Q: What is the target here, and where does the binder sit on it? These are the two starting chains.
Target, a cell wall hydrolase SleB domain-containing protein from Alphaproteobacteria, possibly just one domain of it: MIQFAAQSETTGEVAPLLRPVTCRELIVYARAVDYFGRGQSAETLQALAWVLLNRRRSVGDESAYARPMPGYLGEYDQVDAHLARGLGAMAQALSPGATDPTCGSTRFHHHHECPGWAAHMQLQAIAGSYLFYSQKF
Starting binder, an 88-residue minibinder: HHHHNWEDYSPEEKRMVRRVMRILRELMREHGGDEEIRREILEFTRIVRKALRAGISPRVILLFAEVKERMIREMYRLRQERKRRRRR

Predicted starting complex, target first:
């Protein structure tokens, strides 16, 4: 019998993915974390890393497999010193024992923004300059 | 156009770099026969070398290597499971 089960644990295991995160995806996510996390604390970078991973996990198997984060598709294989904080945050979020500070959030915005979608989601966390939201259902 | 000097690393950092390289070599030995997995290992190796040249700390790189090792082993497991289902 083959079982596909979503598992929520505090023991350090990341929920199973149908497709493991590729090197290209890790760099793209690290760049996004660096970009939004410029001038932010390490705790905020952790929240940013988690919201990106939660979005990948929540979109569904085929969607998570096929879609990198929009707007971050530049030179995804370029590695420079600016990526160090983003890479660290991604590695820590993917490590055993990591705890999600955003409580499963899949979207975020800067506190200066007022996006329409926020009215239809649940505010779960505030970290640095950002508000983090999950689906109400 | 000069390369990073090995002697600039502390003994602890050298140990971390050696561990990263061991992880990459063992993954290639164990799973490098699978074309998709081999491509992923080679891409990660290239990223590791770029990260070292860029001055990213060996500690961060080792964290990535450990995460990537786990992900490649999961990738292999899923591919073997799919092969068994098709043969049945």
């Amino acid at each position: 019998m083959i079982q596909f089960a979503a598992q929520s644990e505090t023991t350090g295991e990341v929920a199973p993915l149908l497709r493991p995160v590729t090197c290209r995806e890790l760099i793209v996510y690290a760049r996004a974390v660096d970009y939004f996390g410029r001038g932010q604390s390490a705790e905020t970078l952790q929240a940013l890393a988690w919201v990106l991973l939660n979005r990948r996990r929540s979109v569904g198997d085929e969607s998570a497999y096929a879609r990198p984060m929009p707007g971050y598709l530049g030179e995804y294989d370029q590695v420079d010193a600016h990526l160090a904080r983003g890479l660290g945050a991604m590695a820590q979020a993917l490590s055993p024992g990591a705890t999600d500070p955003t409580c499963g959030s899949t979207r975020f915005h800067h506190h200066h923004e007022c996006p329409g979608w926020a009215a239809h989601m649940q505010l779960q966390a505030i970290a640095g300059s950002y508000l983090f939201y999950s689906q109400k259902f | 156009h000069h390369h990073h000097n090995w002697e600039d690393y502390s003994p602890e950092e050298k140990r971390m770099v050696r561990r990263v390289m061991r992880i990459l070599r063992e993954l290639m030995r164990e799973h490098g026969g699978d074309e998709e997995i081999r491509r992923e290992i080679l891409e990660f190796t290239r990223i590791v070398r770029k990260a070292l040249r860029a001055g990213i700390s060996p500690r961060v790189i080792l964290l990535f290597a450990e995460v990537k090792e786990r992900m490649i082993r999961e990738m292999y497991r899923l591919r073997q499971e799919r092969k068994r289902r098709r043969r049945r």

A: The site joins two helical stretches of the target, Cys23 to Ile27 and Ala81 to Leu94, with nearby loops around Pro20 and Asp77 to Asp80. Much of it is greasy or small: Leu26, Ala84, Leu87, Ala91. Charge comes from Arg24, Asp77 and Asp80. The binder's second and third helices cover it. The structures and the binding changes alike are a model's predictions, not observations, and whether any of these designs really binds is unknown.

Q: Start with methionine 71 to glutamine. The binder's Met71, on the third helix, lies against the target's Pro20, Val21 and Leu94. What does a polar side chain do there?

A: Computed binding hardly moves, so the starting design stays the reference. Gln71 keeps only Pro20, and the binder's Leu63 loses Ala91. Glutamine is similar in length but more polar, which probably explains the thinner greasy contact; the loss appears to matter little.

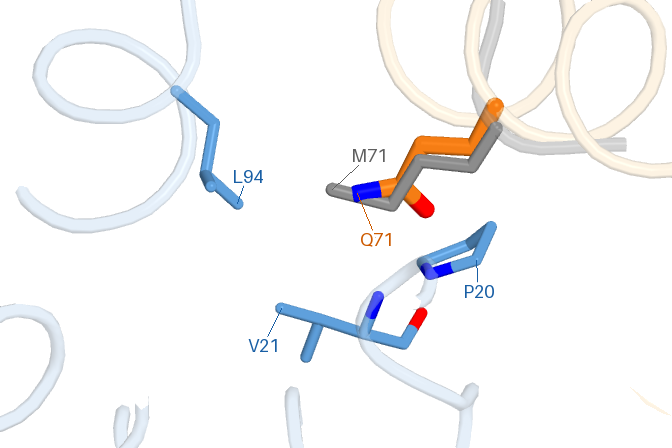
Close-up of methionine 71 to glutamine, old side chain gray and new one orange, with the target's Pro20, Val21 and Leu94 in blue. Throughout, dashed lines are the polar contacts of just the one model drawn; the text follows the consensus of the predictions, so the two can differ.

Q: Next, arginine 46 to asparagine. Arg46, on the binder's second helix, forms a salt bridge with the target's Asp77. Is that charge pair needed?

A: There is no real change in computed binding, and the reference stands. Asn46 has no steady contact with the target, and Leu63 again loses Ala91. Asparagine is shorter and uncharged, so it can't replace the salt bridge; the inference is that this bridge contributes little overall.

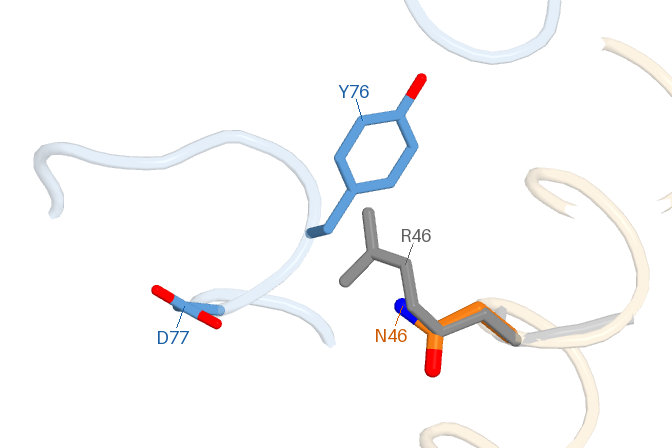
Close-up of arginine 46 to asparagine, with the target's Tyr76 and Asp77.

Q: What about glutamate 40 to glycine? On the second helix, Glu40 rests on the target's Thr22 and Cys23 and hydrogen-bonds to the backbone of Cys23.

A: Computed binding goes far down, and the variant is dropped. The model can't place this complex reliably, so there are no new contacts to read. A likely reason is that glycine has no side chain with which to make any of Glu40's contacts.

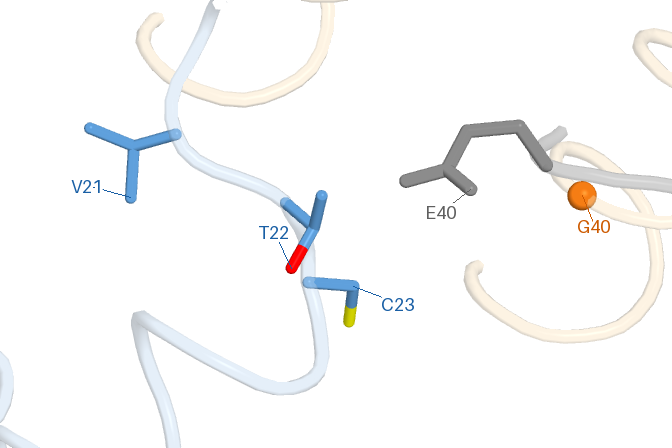
Close-up of glutamate 40 to glycine, with the target's Val21, Thr22 and Cys23.

Q: Glutamate 81 to methionine, then. Glu81 is near the end of the third helix and has no steady contact with the target. Could a greasy residue find one?

A: It doesn't, and computed binding stays about level, leaving the reference as it is. Met81 is as free of the target as Glu81 was, while Leu63 loses Ala91. The mutation probably matters little because the position lies outside the contact area.

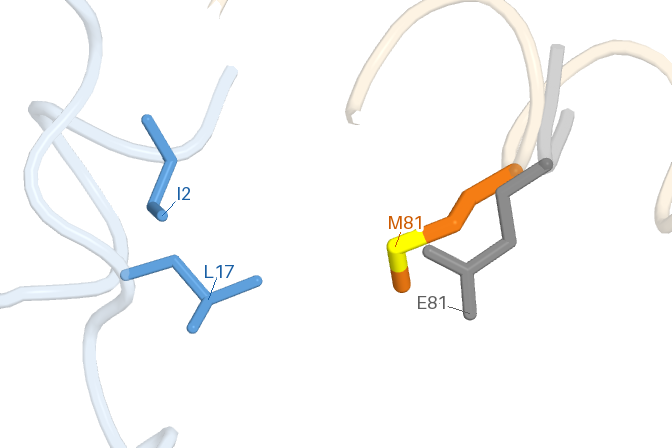
Close-up of glutamate 81 to methionine, with the target's Ile2 and Leu17.

Q: Now a double variant: arginine 46 to lysine with arginine 70 to serine. Arg46 pairs with the target's Asp77; Arg70, on the third helix, hydrogen-bonds to the backbone of Leu94.

A: This one takes computed binding down, so neither mutation is kept. With no reliable placement, the new contacts are unknown. Serine is much shorter than arginine and may not reach Leu94, but the pair was not separated, so the blame can't be assigned.

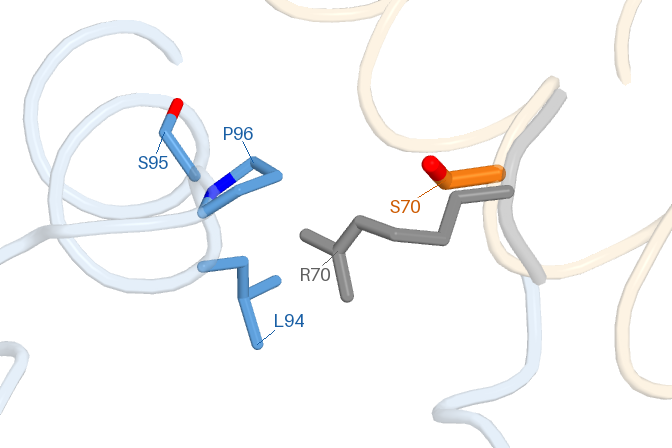
Close-up of arginine 70 to serine, with the target's Leu94, Ser95 and Pro96.

Q: Another pair: phenylalanine 44 to leucine and valine 60 to isoleucine. Phe44 lies against the target's Cys23, and Val60, at the start of the third helix, against Leu87.

A: Computed binding goes up, and both mutations enter the reference. Leu44 keeps Cys23, while Ile60 holds Leu87 and adds Ala84. Elsewhere, the binder's Ile47 reaches Val79 and Lys68 reaches Leu26. Isoleucine's slightly larger greasy side chain may help fill the space by Ala84, though the gain belongs to the pair.

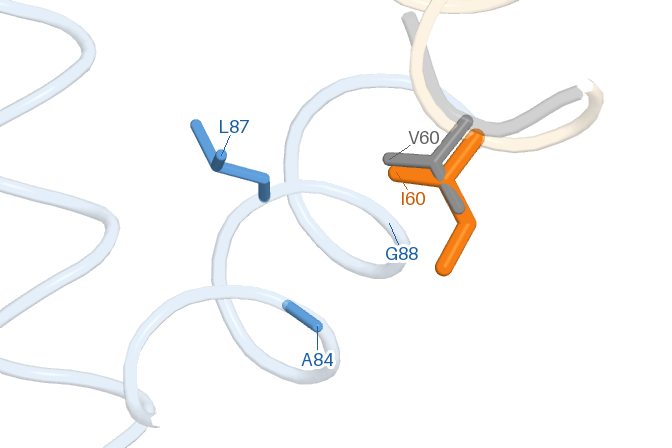
Close-up of valine 60 to isoleucine, with the target's Ala84, Leu87 and Gly88.

Q: On that new reference, try glutamate 40 to asparagine plus valine 67 to threonine. Glu40 now touches the target's Thr22; Val67, on the third helix, sits against Ala91 and Leu94.

A: The fall in computed binding is large, and the reference is unchanged. Again no trustworthy pose emerges. Asparagine lacks glutamate's charge and length, and threonine is more polar than valine; either could hurt, and this variant can't say which does.

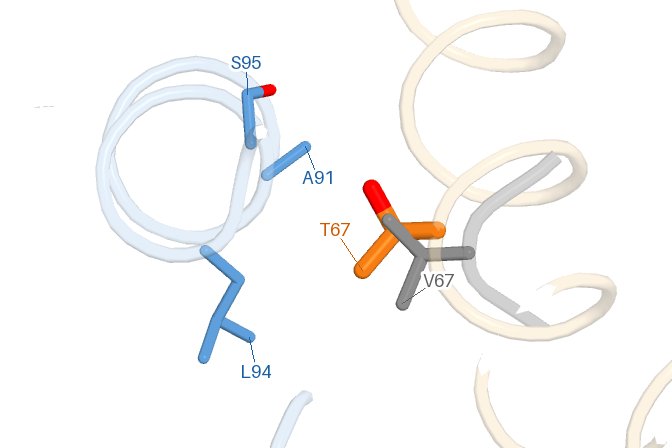
Close-up of valine 67 to threonine, with the target's Ala91, Leu94 and Ser95.

Q: How about reversing a charge, with lysine 50 to glutamate? On the second helix, Lys50 hydrogen-bonds to the backbone of the target's Asp77 and lies against Val79.

A: Up goes computed binding, and Glu50 joins the reference. It still rests on Val79 and now hydrogen-bonds to that residue's backbone, while the binder's Arg46 hydrogen-bonds to the backbone of Asp77. Possibly, removing lysine's positive charge frees Arg46 to take its place at Asp77.

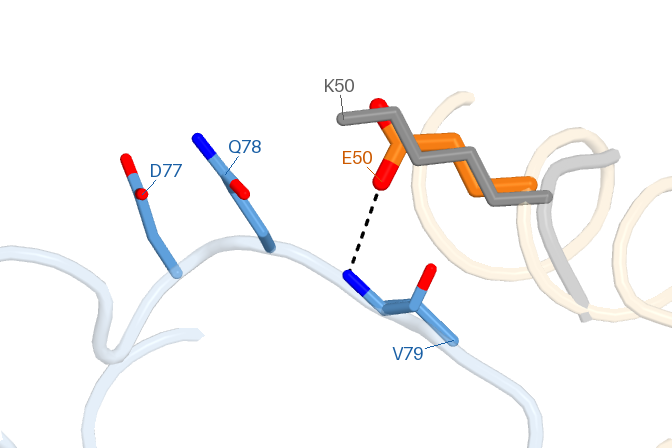
Close-up of lysine 50 to glutamate, with the target's Asp77, Gln78 and Val79.

Q: Then lysine 68 to methionine. Lys68, midway along the third helix, hydrogen-bonds to the backbone of the target's Val21 and lies against Cys23 and Leu26.

A: Computed binding rises again, and Met68 is carried forward. The hydrogen bond is gone, but Met68 covers Thr22, Cys23 and Leu26. The binder's Glu43 gains a salt bridge with Arg24, Met71 reaches Leu17 and Glu74 reaches Pro20. One inference is that the site favors losing a positive charge close to the target's Arg24.

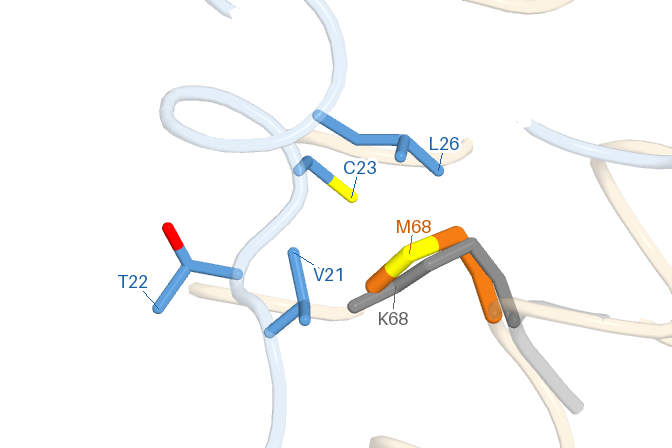
Close-up of lysine 68 to methionine, with the target's Val21, Thr22, Cys23 and Leu26.

Q: Does the far end of the third helix matter? Take methionine 75 to glycine; Met75 lies against the target's Pro20 and Thr22.

A: Computed binding is nearly flat, and Met75 stays in the reference. Gly75 only grazes Pro20. The Glu43–Arg24 salt bridge disappears, as do Met68's contact with Leu26 and Met71's with Leu17. Glycine has no side chain to cover Pro20, so this contact probably adds little to the prediction.

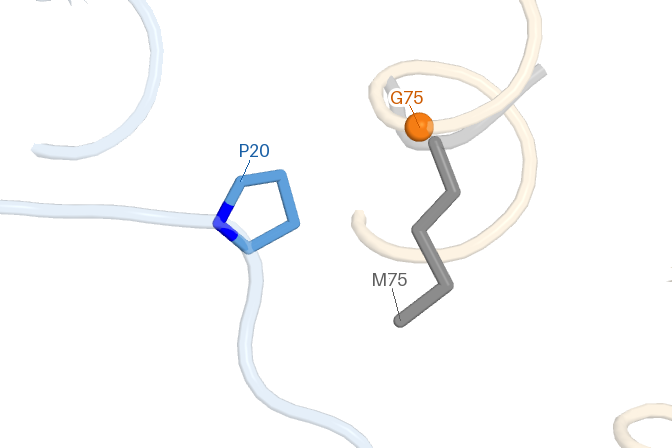
Close-up of methionine 75 to glycine, the old binder laid onto the new pose, with the target's Pro20.

Q: And phenylalanine 64 to leucine? Phe64, on the third helix, faces the target's Leu26 and Leu87.

A: No meaningful shift in computed binding, so the reference holds. Leu64 keeps Leu26 but gives up Leu87; Ile60 also loses Leu87, and Glu43 loses its salt bridge with Arg24. Leucine is smaller but still greasy, which may be enough here.

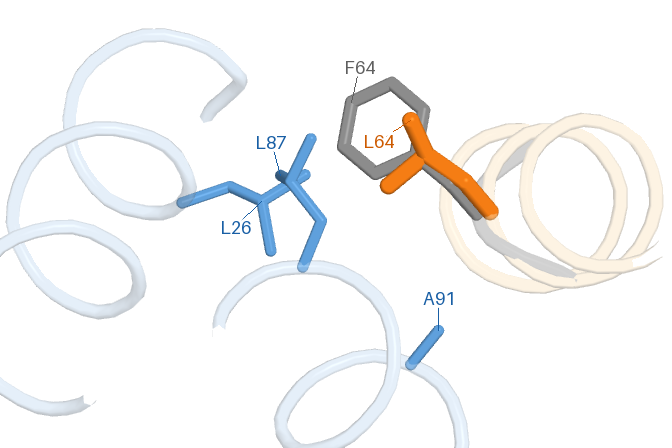
Close-up of phenylalanine 64 to leucine, with the target's Leu26, Leu87 and Ala91.

Q: Return to position 68 with methionine 68 to aspartate. Met68 covers the target's Thr22, Cys23 and Leu26. Is a short acid tolerated?

A: It is: computed binding stays about where it was, and Met68 remains. Asp68 touches only Cys23. Phe64 gains Ile27, but Glu40 loses its packing against Cys23 and Ile47 loses Val79. Those contacts don't show why the cost is so small, though aspartate, like methionine, avoids a positive charge near Arg24.

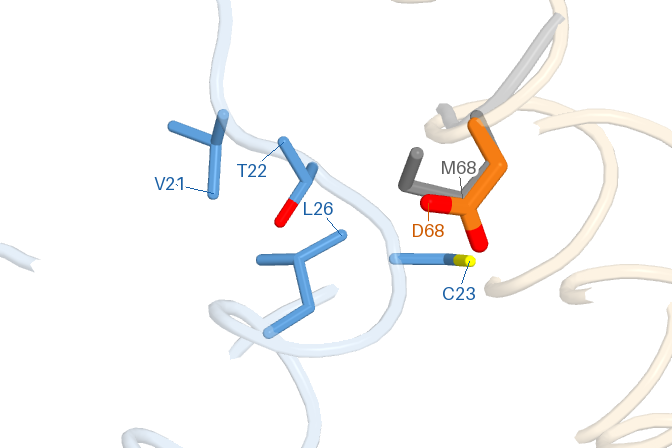
Close-up of methionine 68 to aspartate, with the target's Val21, Thr22, Cys23 and Leu26.

Q: What if methionine 68 to phenylalanine is combined with glutamate 40 to glycine? Met68 has the contacts just described, and Glu40 holds the target's Thr22 and Cys23, with its hydrogen bond to the Cys23 backbone.

A: Computed binding drops a long way, and both are rejected. The pose is unreliable, so Phe68's contacts can't be read. Glycine 40 alone brought a similarly large loss, probably through its missing side chain, so phenylalanine's own effect stays hidden.

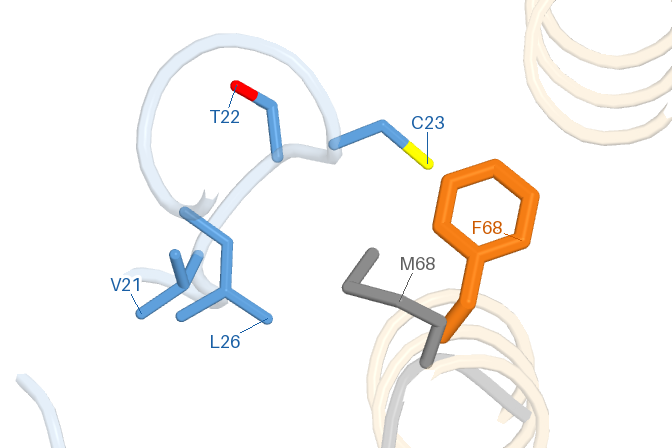
Close-up of methionine 68 to phenylalanine, the variant laid onto the earlier design's pose, with the target's Val21, Thr22, Cys23 and Leu26.

Q: Next, isoleucine 60 to histidine with glutamate 74 to isoleucine. Ile60 lies against the target's Ala84, Leu87 and Gly88; Glu74 lies against Pro20.

A: That sends computed binding far down, and the reference stays put. His60 barely meets Ala84 and Gly88 and loses Leu87, while Ile74 keeps Pro20. Histidine is more polar than isoleucine and likely suits this greasy patch less well, but the two mutations were not tested apart.

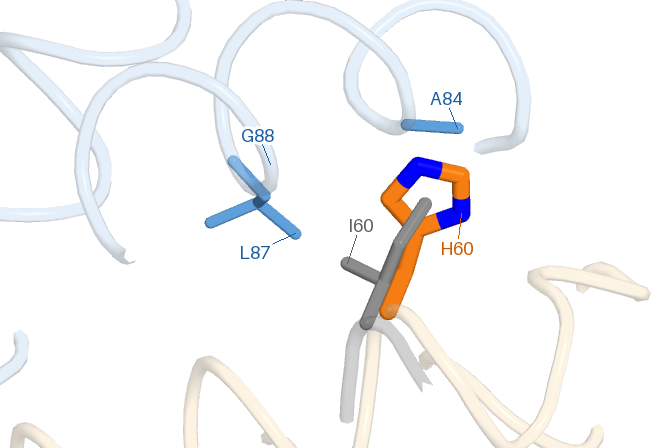
Close-up of isoleucine 60 to histidine, with the target's Ala84, Leu87 and Gly88.

Q: Leucine 63 to phenylalanine puts in a bigger side chain. Leu63, on the third helix, only brushes the target's Ala91, Gln92 and Ser95. Does size help?

A: Computed binding stays essentially level, and Leu63 is retained. Phe63 does rest more firmly on Ala91 and Gln92, as its larger ring would allow. But Glu43 loses its salt bridge with Arg24 and Ile60 loses Leu87, which may offset the gain.

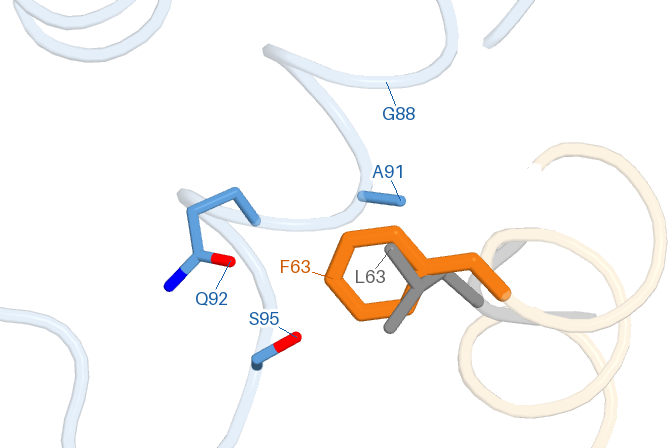
Close-up of leucine 63 to phenylalanine, with the target's Gly88, Ala91, Gln92 and Ser95.

Q: And an aromatic at 75, methionine 75 to tyrosine? Met75 touches the target's Pro20 and Thr22.

A: Little changes in computed binding, and the reference keeps Met75. Tyr75 meets Arg19 and Pro20 instead. Arg46 regains its salt bridge with Asp77, and Ile56 moves from Ala84 to Val79 and Asp80; Glu50 loses Val79 and Ala54 loses Asp80. The larger ring reaches new surface, but the gains and losses seem to balance.

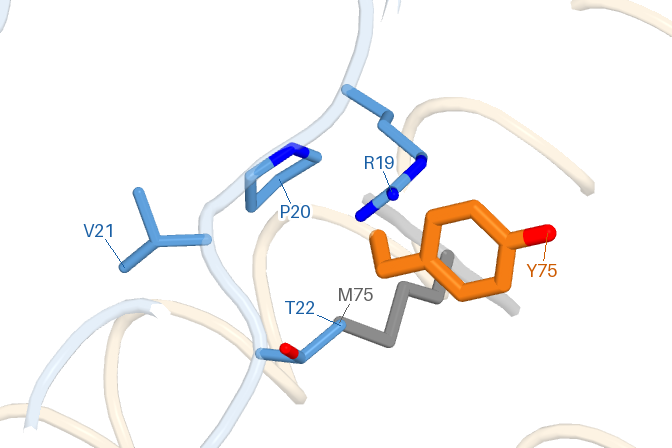
Close-up of methionine 75 to tyrosine, with the target's Arg19, Pro20, Val21 and Thr22.

Q: Consider glutamate 40 to aspartate with isoleucine 60 to lysine. Glu40 holds the target's Thr22 and Cys23, including the Cys23 backbone; Ile60 covers Ala84, Leu87 and Gly88.

A: Computed binding goes down, and neither mutation is adopted. Asp40 keeps all of Glu40's contacts, whereas Lys60 has no steady contact. Ile47 loses Val79, Ala54 loses Asp80 and Phe64 loses Leu26. A charged lysine probably fits the greasy patch poorly, which makes it the likelier culprit, though the pair leaves that unproven.

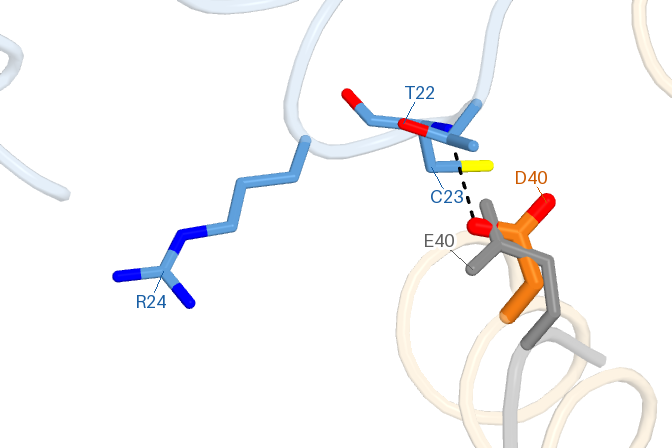
Close-up of glutamate 40 to aspartate, with the target's Thr22, Cys23 and Arg24.

Q: Which design stands as the best overall?

A: The reference that carries leucine 44, glutamate 50, isoleucine 60 and methionine 68. Its computed binding is far above the starting design's, and its predicted interface is confident.
Final binder: HHHHNWEDYSPEEKRMVRRVMRILRELMREHGGDEEIRREILELTRIVREALRAGISPRIILLFAEVMERMIREMYRLRQERKRRRRR

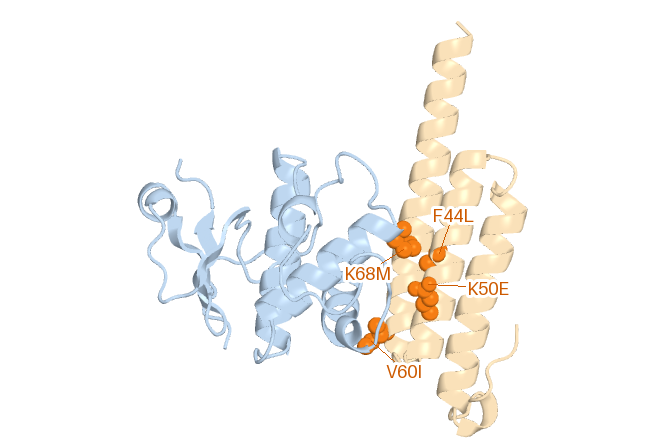
The whole final complex, target pale blue and binder pale orange, with the side chains that differ from the start shown as orange spheres.

Q: What does this target want from a binder, then?

A: The predictions favor an acid at binder position 40, held against the target's Thr22 and Cys23. Glutamate is the safest choice: glycine alone is very costly, asparagine fails in a pair, and aspartate keeps the contacts but appears only in a losing pair.

At position 60, they favor a greasy side chain against Ala84 and Leu87. Isoleucine arrives in a winning pair; histidine and lysine both appear in losing ones, so polar or charged residues look risky there, without being isolated.

Near Arg24, position 68 does better without lysine. Methionine improves on it, and aspartate does about as well as methionine, so greasiness is not strictly required. At position 50, by Val79, glutamate beats lysine. Leucine at 44 keeps the contact with Cys23, but its own share of the gain is unknown.

Val67 against Ala91 and Leu94, and Arg70 at the Leu94 backbone, are worth keeping as a precaution, since changes there were tried only in losing pairs. Positions 46, 63, 64, 71, 75 and 81 each tolerate at least one single mutation with little change, so they offer more freedom. Above all, avoid stripping the side chain from position 40, and don't judge a mutation by its count of contacts: several variants lose some at almost no predicted cost.